User: The target is a phosphopantetheine-binding protein from Actinomycetes.

Target sequence: MEAYPVAGVSWERFAEVLEPYMSRLTGGISRQTELEAAGLDSLSLVELVVVIETEWDVELPLDALNWDTFATAGTLFDAVTGVVARAK

Starting nanobody, numbered sequentially: QVQLVESGGGLVQAGDSLRLSCAASGLTFSTYYVGWFRQAPGREREFVASISWSGRPFYGTDSVKGRFAISRDNAKNTMYLQMNSLKPEDTAVYYCAAFQPRPGSGVESYWGQGTQVTVSS

The two are predicted to dock like this:
């Protein structure tokens, strides 16, 4: 919906939020970056959820806390932008 | 100065229930994102359940969902994990944790020392 730009969820800021958790990443974060392979594990997944919910003032739904949502930076970005859009 | 102390672990049989508690000092749970993790021998520590600042619970896997229930008592500064229908695969050390965002640094985390849960078949 054009009346609601994705509430400040820019790719650039999203990538900055991910960066501390990408301990094995070579190169930049892209939509295709596989998060587990890049260094995300069960512990850092929860830490990342906390950062995301705080940064964008949202609550991720229960069915988003799974490895399908957290498969790539792209799948996570789409889930976050969708949640933020609905919270408005 | 921050302390998280787990209790309620023990040895039980499959099908039993246990209630874990996490008492906090040096922080106020209502201003933190809090949760439970577990680690079985030879496995990575895994997310079990968390509760958001608004009190909404999240659960880590379908095998936990419906069997475990997380809750928080802000007046007692205590978080609980009710574990029902326990299975041998639930055997692990259970940790409580509290998380607070830090600008530019990700998340500051605090952890308890853990409580052992052992489920025999």
């Amino acid at each position: 919906m054009e009346a609601y730009p994705v509430a400040g969820v820019s790719w650039e800021r999203f990538a900055e939020v991910l960066e501390p958790y990408m301990s094995r990443l070579t190169g930049g974060i892209s939509r295709q970056t596989e998060l587990e392979a890049a260094g995300l594990d069960s512990l850092s997944l929860v830490e990342l959820v906390v950062v995301i919910e705080t940064e964008w003032d949202v609550e991720l739904p229960l069915d988003a806390l799974n490895w399908d949502t957290f498969a790539t930076a792209g799948t996570l970005f789409d889930a976050v932008t969708g949640v933020v859009a609905r919270a408005k | 100065q921050v302390q998280l102390v787990e209790s309620g672990g023990g040895l039980v049989q499959a099908g039993d229930s246990l209630r874990l508690s996490c008492a906090a000092s040096g922080l106020t749970f209502s201003t933190y994102y809090v949760g439970w993790f577990r680690q079985a021998p030879g496995r990575e520590r895994e997310f079990v359940a968390s509760i958001s600042w608004s009190g909404r619970p999240f659960y880590g896997t379908d095998s936990v969902k419906g069997r475990f229930a997380i809750s928080r008592d802000n007046a007692k500064n205590t978080m609980y994990l009710q574990m029902n229908s326990l299975k041998p695969e639930d055997t692990a050390v259970y940790y409580c944790a509290a998380f607070q965002p830090r600008p530019g640094s990700g998340v500051e985390s605090y952890w308890g020392q853990g409580t052992q849960v052992t489920v025999s078949s």

All structures and binding effects here are predicted rather than measured.

The first mutation is F58W in CDR2, where the starting design has no reliable pose to show contacts. How does it look for binding?

Advisor: Very promising: predicted binding improves greatly, and this mutant becomes the parent. W58 lies against target L45, V46, V49 and L65 and hydrogen-bonds to the L65 backbone. Its indole probably suits this hydrophobic patch by offering both a broad ring and an NH donor.

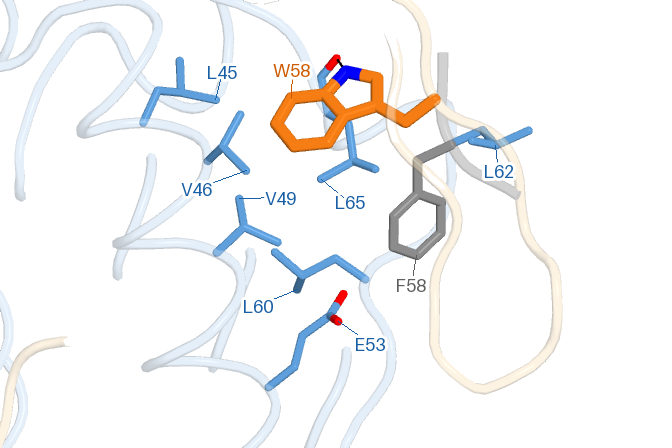
F58W beside target L45, V46, V49 and L65, with the old side chain gray, the new one orange and target residues blue. The close-ups each come from a single predicted structure, whose polar contacts are dashed; the text counts only contacts that most of the models share.

User: In CDR2, R56 salt-bridges target E53, touches E59 and L62, and hydrogen-bonds to the L60 backbone. Binder P57 grazes target L62. Would swapping the parent for R56Y/P57W improve our hit?

Advisor: No, it's a large predicted setback. Y56 hydrogen-bonds to target E53, but the salt bridge and the backbone bonds to L60 and L65 disappear. W57 remains marginal. Losing positive charge beside two glutamates plausibly contributes.

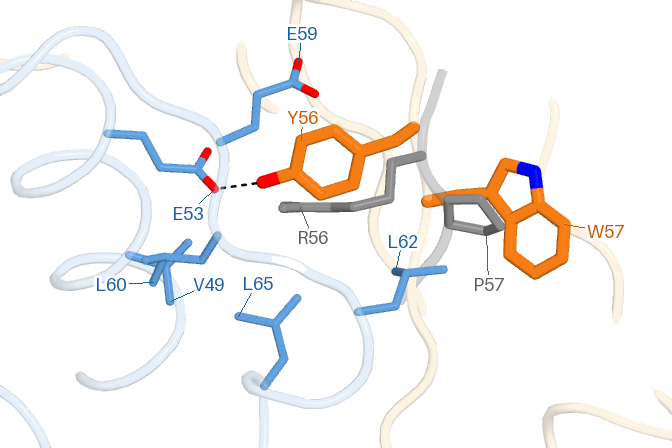
R56Y and P57W near target E53, E59, L60 and L62.

User: Y33 in CDR1 rests on target V50. What happens to binding when Y33N accompanies R56W, replacing that salt-bridging arginine?

Advisor: It likely falls sharply. No dependable pose emerges, so contacts can't show which mutation matters more.

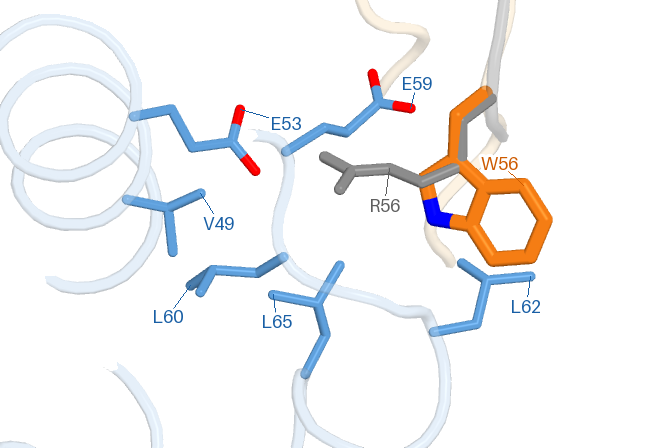
R56W, laid onto the parent's pose, near target E53, E59 and L62.

User: In CDR2, W53 contacts target V50 and E53, while binder S54 hydrogen-bonds to target E59. How does W53Y/S54Y look?

Advisor: Unremarkable, with predicted binding about unchanged, so the parent stays. Y53 hydrogen-bonds to target T54, while Y54 bonds to target D57 and leans on E59. The new contacts may simply offset the old.

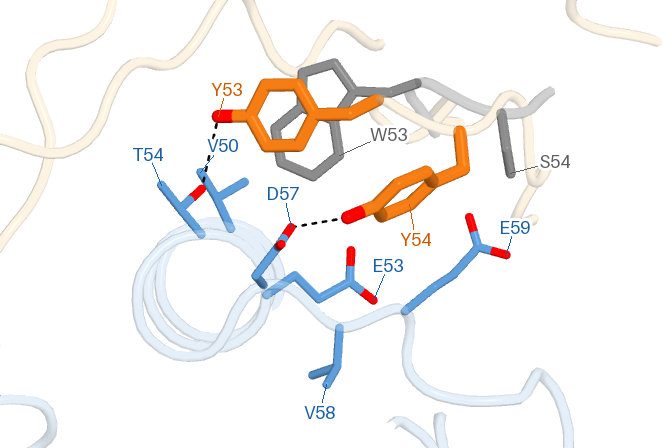
W53Y and S54Y near target E53, T54, D57 and E59.

User: S52 in CDR2 hydrogen-bonds to target E59, and S105 in CDR3 skims target E16 and P20. Would S52N/S105P be an improvement?

Advisor: Yes, a predicted improvement, and the new parent. N52 keeps the bond, and P105 settles against target P20. Proline may also stiffen the loop, though neither mutation is isolated.

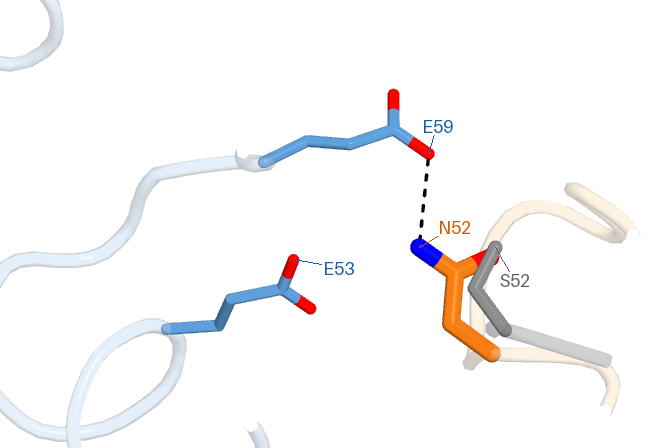
S52N near target E53 and E59.

User: Binder P57 only brushes target L62, as G106 in CDR3 does target Y21 and V51. What happens with P57V/G106R?

Advisor: Binding likely goes up, and both carry forward. The new side chains hardly meet the target, but binder Y33 and F99 gain contact with target V46, and binder R56 with target L65. The benefit may be indirect.

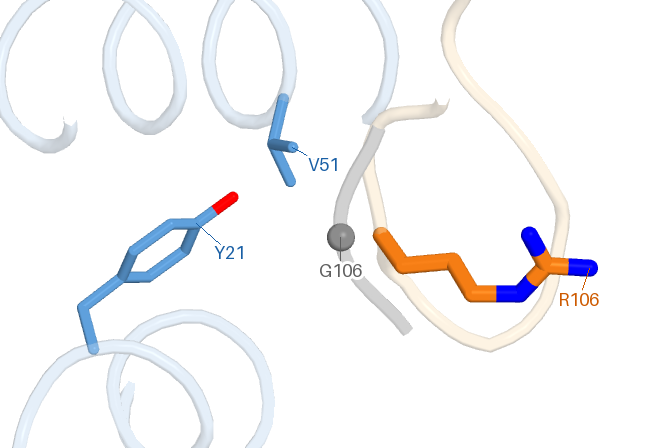
G106R near target Y21 and V51.

User: Binder Y33 now touches target V46 and V50. In CDR3, F99 covers target L43, V46, E47 and V50, and R106 grazes V51. How does Y33R/F99M/R106K look?

Advisor: Very poor; predicted binding deteriorates steeply. R33 salt-bridges target E53 but leaves V46, M99 loses target L43, and K106 stays peripheral. The new charge pair may not repay the thinner hydrophobic packing.

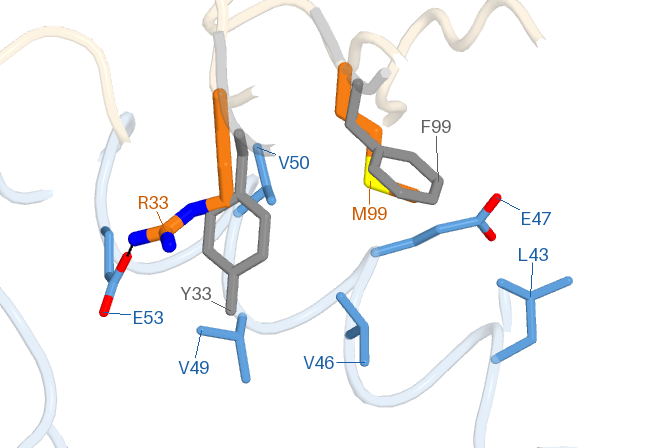
F99M and Y33R near target L43, V46, V50 and E53.

User: In CDR3, P101 sits on target T54 and S109 skims E47. Would P101S and S109N, with Y33Q at the target's valines, beat the parent?

Advisor: No, a predicted setback. S101 adds target V50 and V51, and N109 hydrogen-bonds to target E47, but Q33 loses V46. Polar groups against valines, or a looser loop, could be responsible.

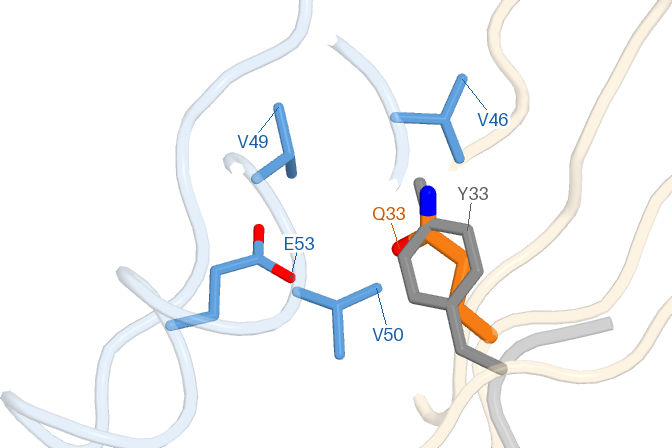
Y33Q near target V46 and V50.

User: F29 in CDR1 has no stable contact, binder Y33 touches target V46 and V50, and binder W53 now rests on target T54. What happens with F29L/Y33L/W53R?

Advisor: Binding likely rises, making this the parent. L33 keeps only target V50, while L29 and R53 make no lasting contact. Binder W58's bond to the target L65 backbone, by now absent from the previous parent, returns. That may help, but no single mutation earns the credit.

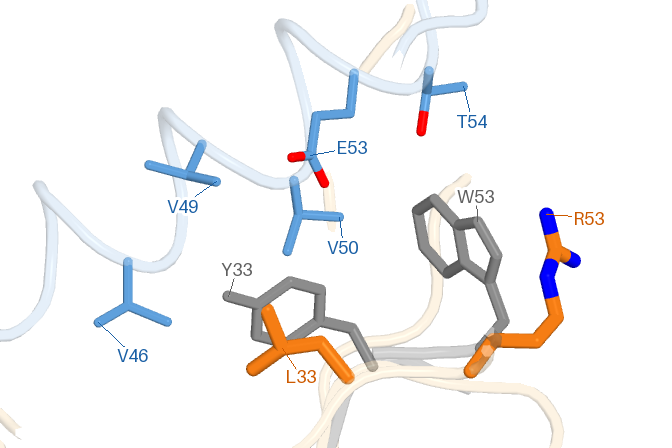
Y33L and W53R near target V46, V50 and T54.

User: Binder L33, N52 and P101 meet target V50, E59 and T54, respectively. How does L33I/N52D/P101Y look?

Advisor: Very poor; predicted binding drops heavily. I33 keeps target V50, and Y101 adds V51 and a hydrogen bond to E55. However, D52 puts a negative charge beside target E59, probably repelling it, and binder R56, W58 and V107 each lose a contact.

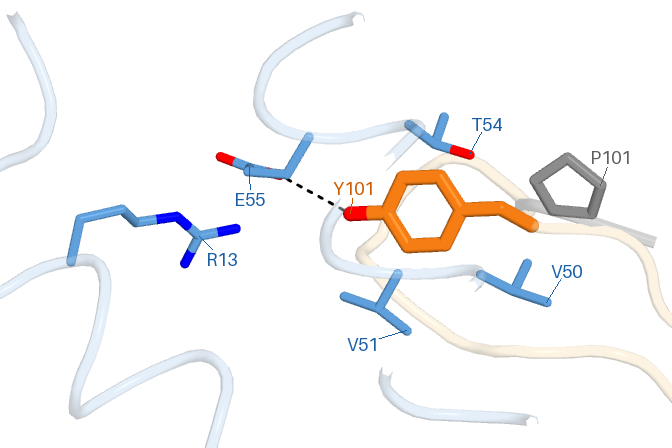
P101Y near target V51, T54 and E55.

User: Binder S54 hydrogen-bonds to target E59, and the backbone of G104 in CDR3 to target R13. Would S54G/G104L improve our hit?

Advisor: No, a predicted step back. Both bonds vanish, though L104 touches target E55. Glycine may permit a backbone shape at 104 that leucine disfavors.

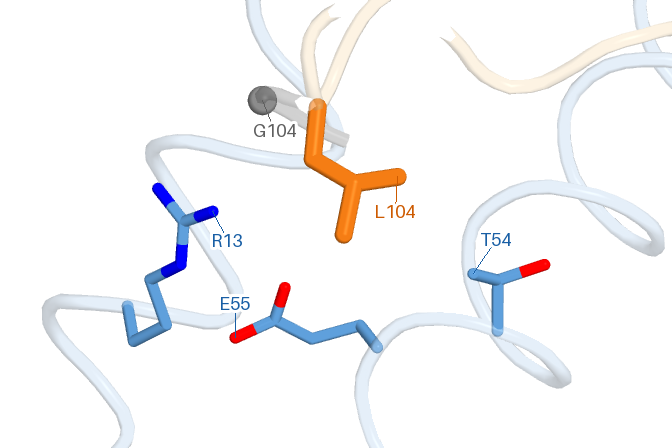
G104L near target R13, T54 and E55.

User: Binder W58 fills the hydrophobic patch, and P105 now lies on target V51 and E55. What happens with W58L/P105G?

Advisor: Binding likely plunges. L58 reaches only target L65, without the hydrogen bond, G105 hardly touches anything, and binder V107 loses target V51. Both smaller residues probably leave surface uncovered.

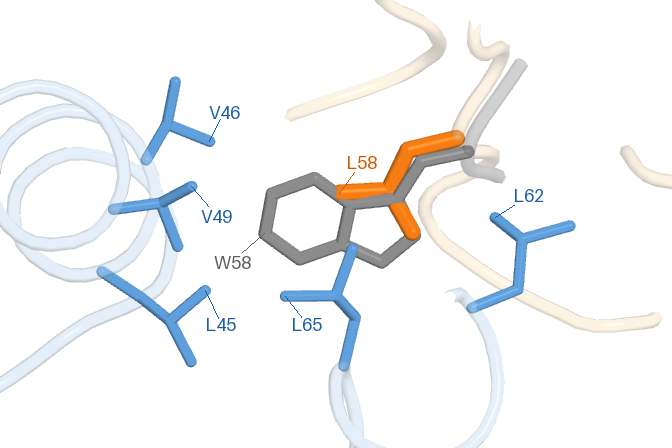
W58L near target L45, V46, V49 and L65.

User: Binder P101 contacts target T54, and S109 just reaches E47. How does P101V/S109P look?

Advisor: Poor; predicted binding weakens. Both contacts persist, and binder F99 even gains target V50, so contacts don't explain the loss.

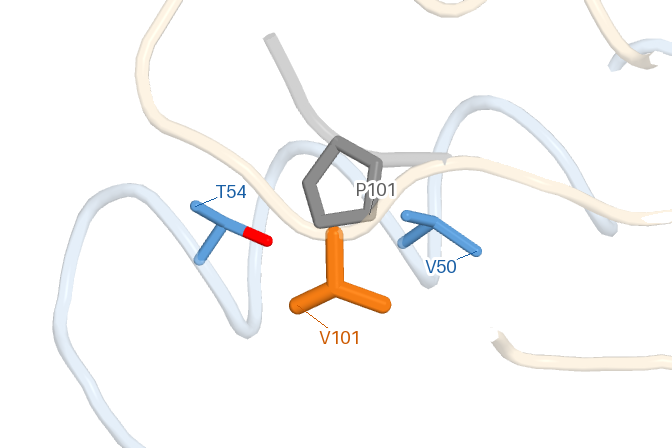
P101V near target V50 and T54.

User: Would W58F/P105A, at the hydrophobic patch and target V51 and E55, improve on the parent?

Advisor: No, a major predicted setback. F58 retains only target L65, A105 makes glancing contacts, and binder R56 loses its salt bridge to target E53. An aromatic ring alone seems insufficient at 58, though P105A may contribute.

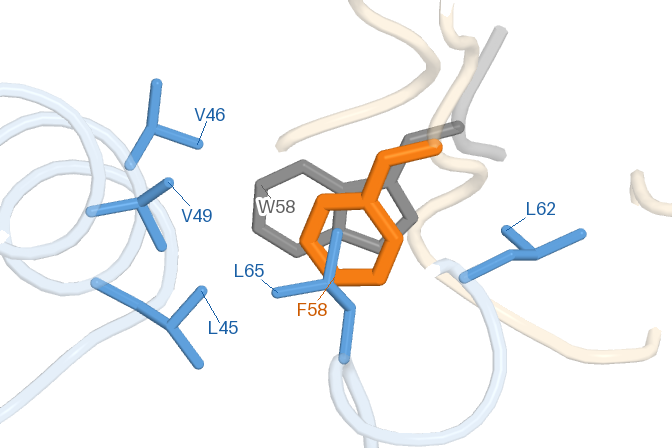
W58F near target L45, V46, V49 and L65.

User: Binder S54 bonds to target E59, and V57 brushes L62. What happens with S54N/V57L?

Advisor: Binding likely stays put, and the parent stands. N54 touches target E59 without the hydrogen bond, and L57 remains marginal. That bond appears dispensable.

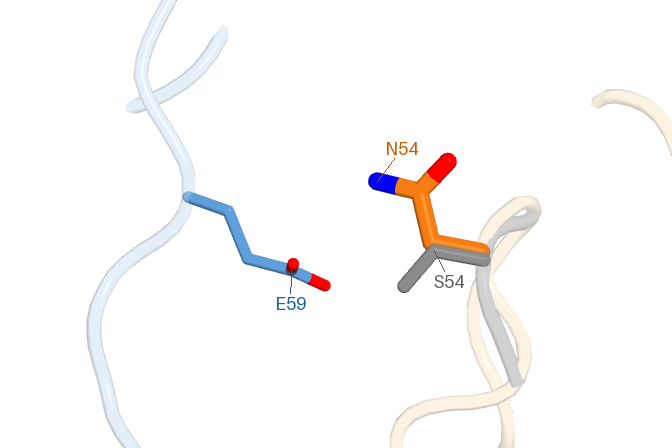
S54N beside target E59.

User: How does W58F look alone, replacing the ring on target L45, V46, V49 and L65?

Advisor: Very poor; predicted binding falls steeply, and no reliable pose remains. This isolates the tryptophan's importance, presumably because phenylalanine is smaller and has no NH donor.

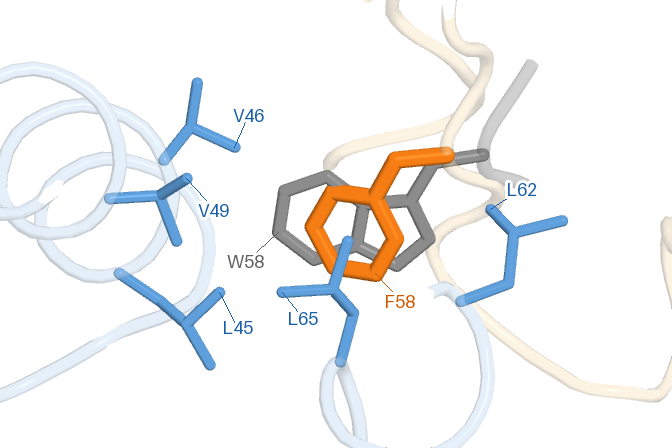
W58F near target L45, V46, V49 and L65.

User: Binder R56 engages target E53, E59, L60, L62 and L65, and G104 bonds to R13. Would R56K/G104Y be an improvement?

Advisor: No, a large predicted setback. The pose shifts, K56 salt-bridges target E59 instead, Y104 has no stable contact, and binder N52 loses its bond to E59. Charge alone may not replace arginine's reach and multiple donors.

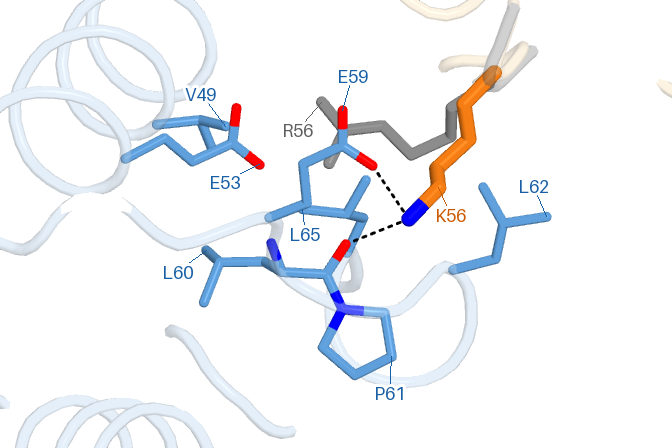
R56K near target E53, E59, L60 and L62.

User: Binder L33 touches target V50, and G104 bonds to R13. What happens with L33Y/G104S?

Advisor: Binding likely goes down. Y33 adds a hydrogen bond to target E53, and binder P105 one to Y21. But S104 loses target R13, like the other replacements there, and binder F99 loses target V46. Those losses may outweigh the gains.

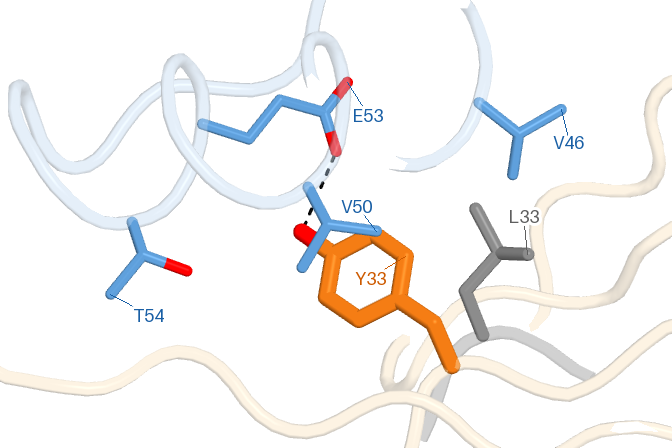
L33Y near target V46, V50 and E53.

User: How does P101D look, where the binder's proline rests on target T54?

Advisor: Poor; predicted binding deteriorates, although the D101 backbone hydrogen-bonds to target T54 and binder P103 gains contact there. Every mutant replacing this proline fares worse, suggesting that it holds CDR3 in shape.

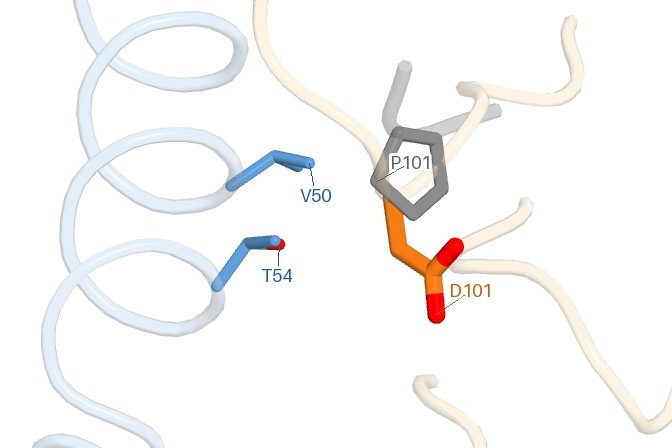
P101D near target V50 and T54.

User: Which design is best overall, and what does this target want?

Advisor: The best carries F29L, Y33L, S52N, W53R, P57V, F58W, S105P and G106R. It has a confidently modelled interface and is predicted to bind far better than the start.

Final sequence: QVQLVESGGGLVQAGDSLRLSCAASGLTLSTYLVGWFRQAPGREREFVASINRSGRVWYGTDSVKGRFAISRDNAKNTMYLQMNSLKPEDTAVYYCAAFQPRPGPRVESYWGQGTQVTVSS

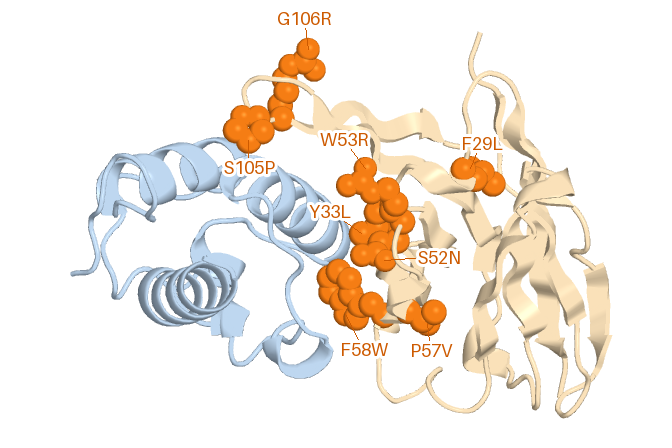
The final complex, with the target pale blue, the binder pale orange and side chains that differ from the start as orange spheres.

Above all, the predictions favor tryptophan at binder 58, covering target L45, V46, V49 and L65 and bonding to the L65 backbone. They also favor arginine at binder 56, pairing with target E53 and bonding to the L60 backbone, and a neutral donor at binder 52 for target E59.

The target's helical surface around L43, V46, V50 and V51 appears to want nonpolar partners: binder L33, F99, P105 and V107, supported by framework F37, F47 and W111. In CDR3, proline is preferred at 101, and glycine at 104, whose backbone bonds to target R13. Binder 53 and 54 look more tolerant.

The predictions argue against smaller residues at 58, replacing binder R56, P101 or G104, an acid facing target E59, and polar replacements at binder 33. Only the preferences at 58 and 101 have support from single mutations; the rest are inferred from combined mutants and modelled contacts.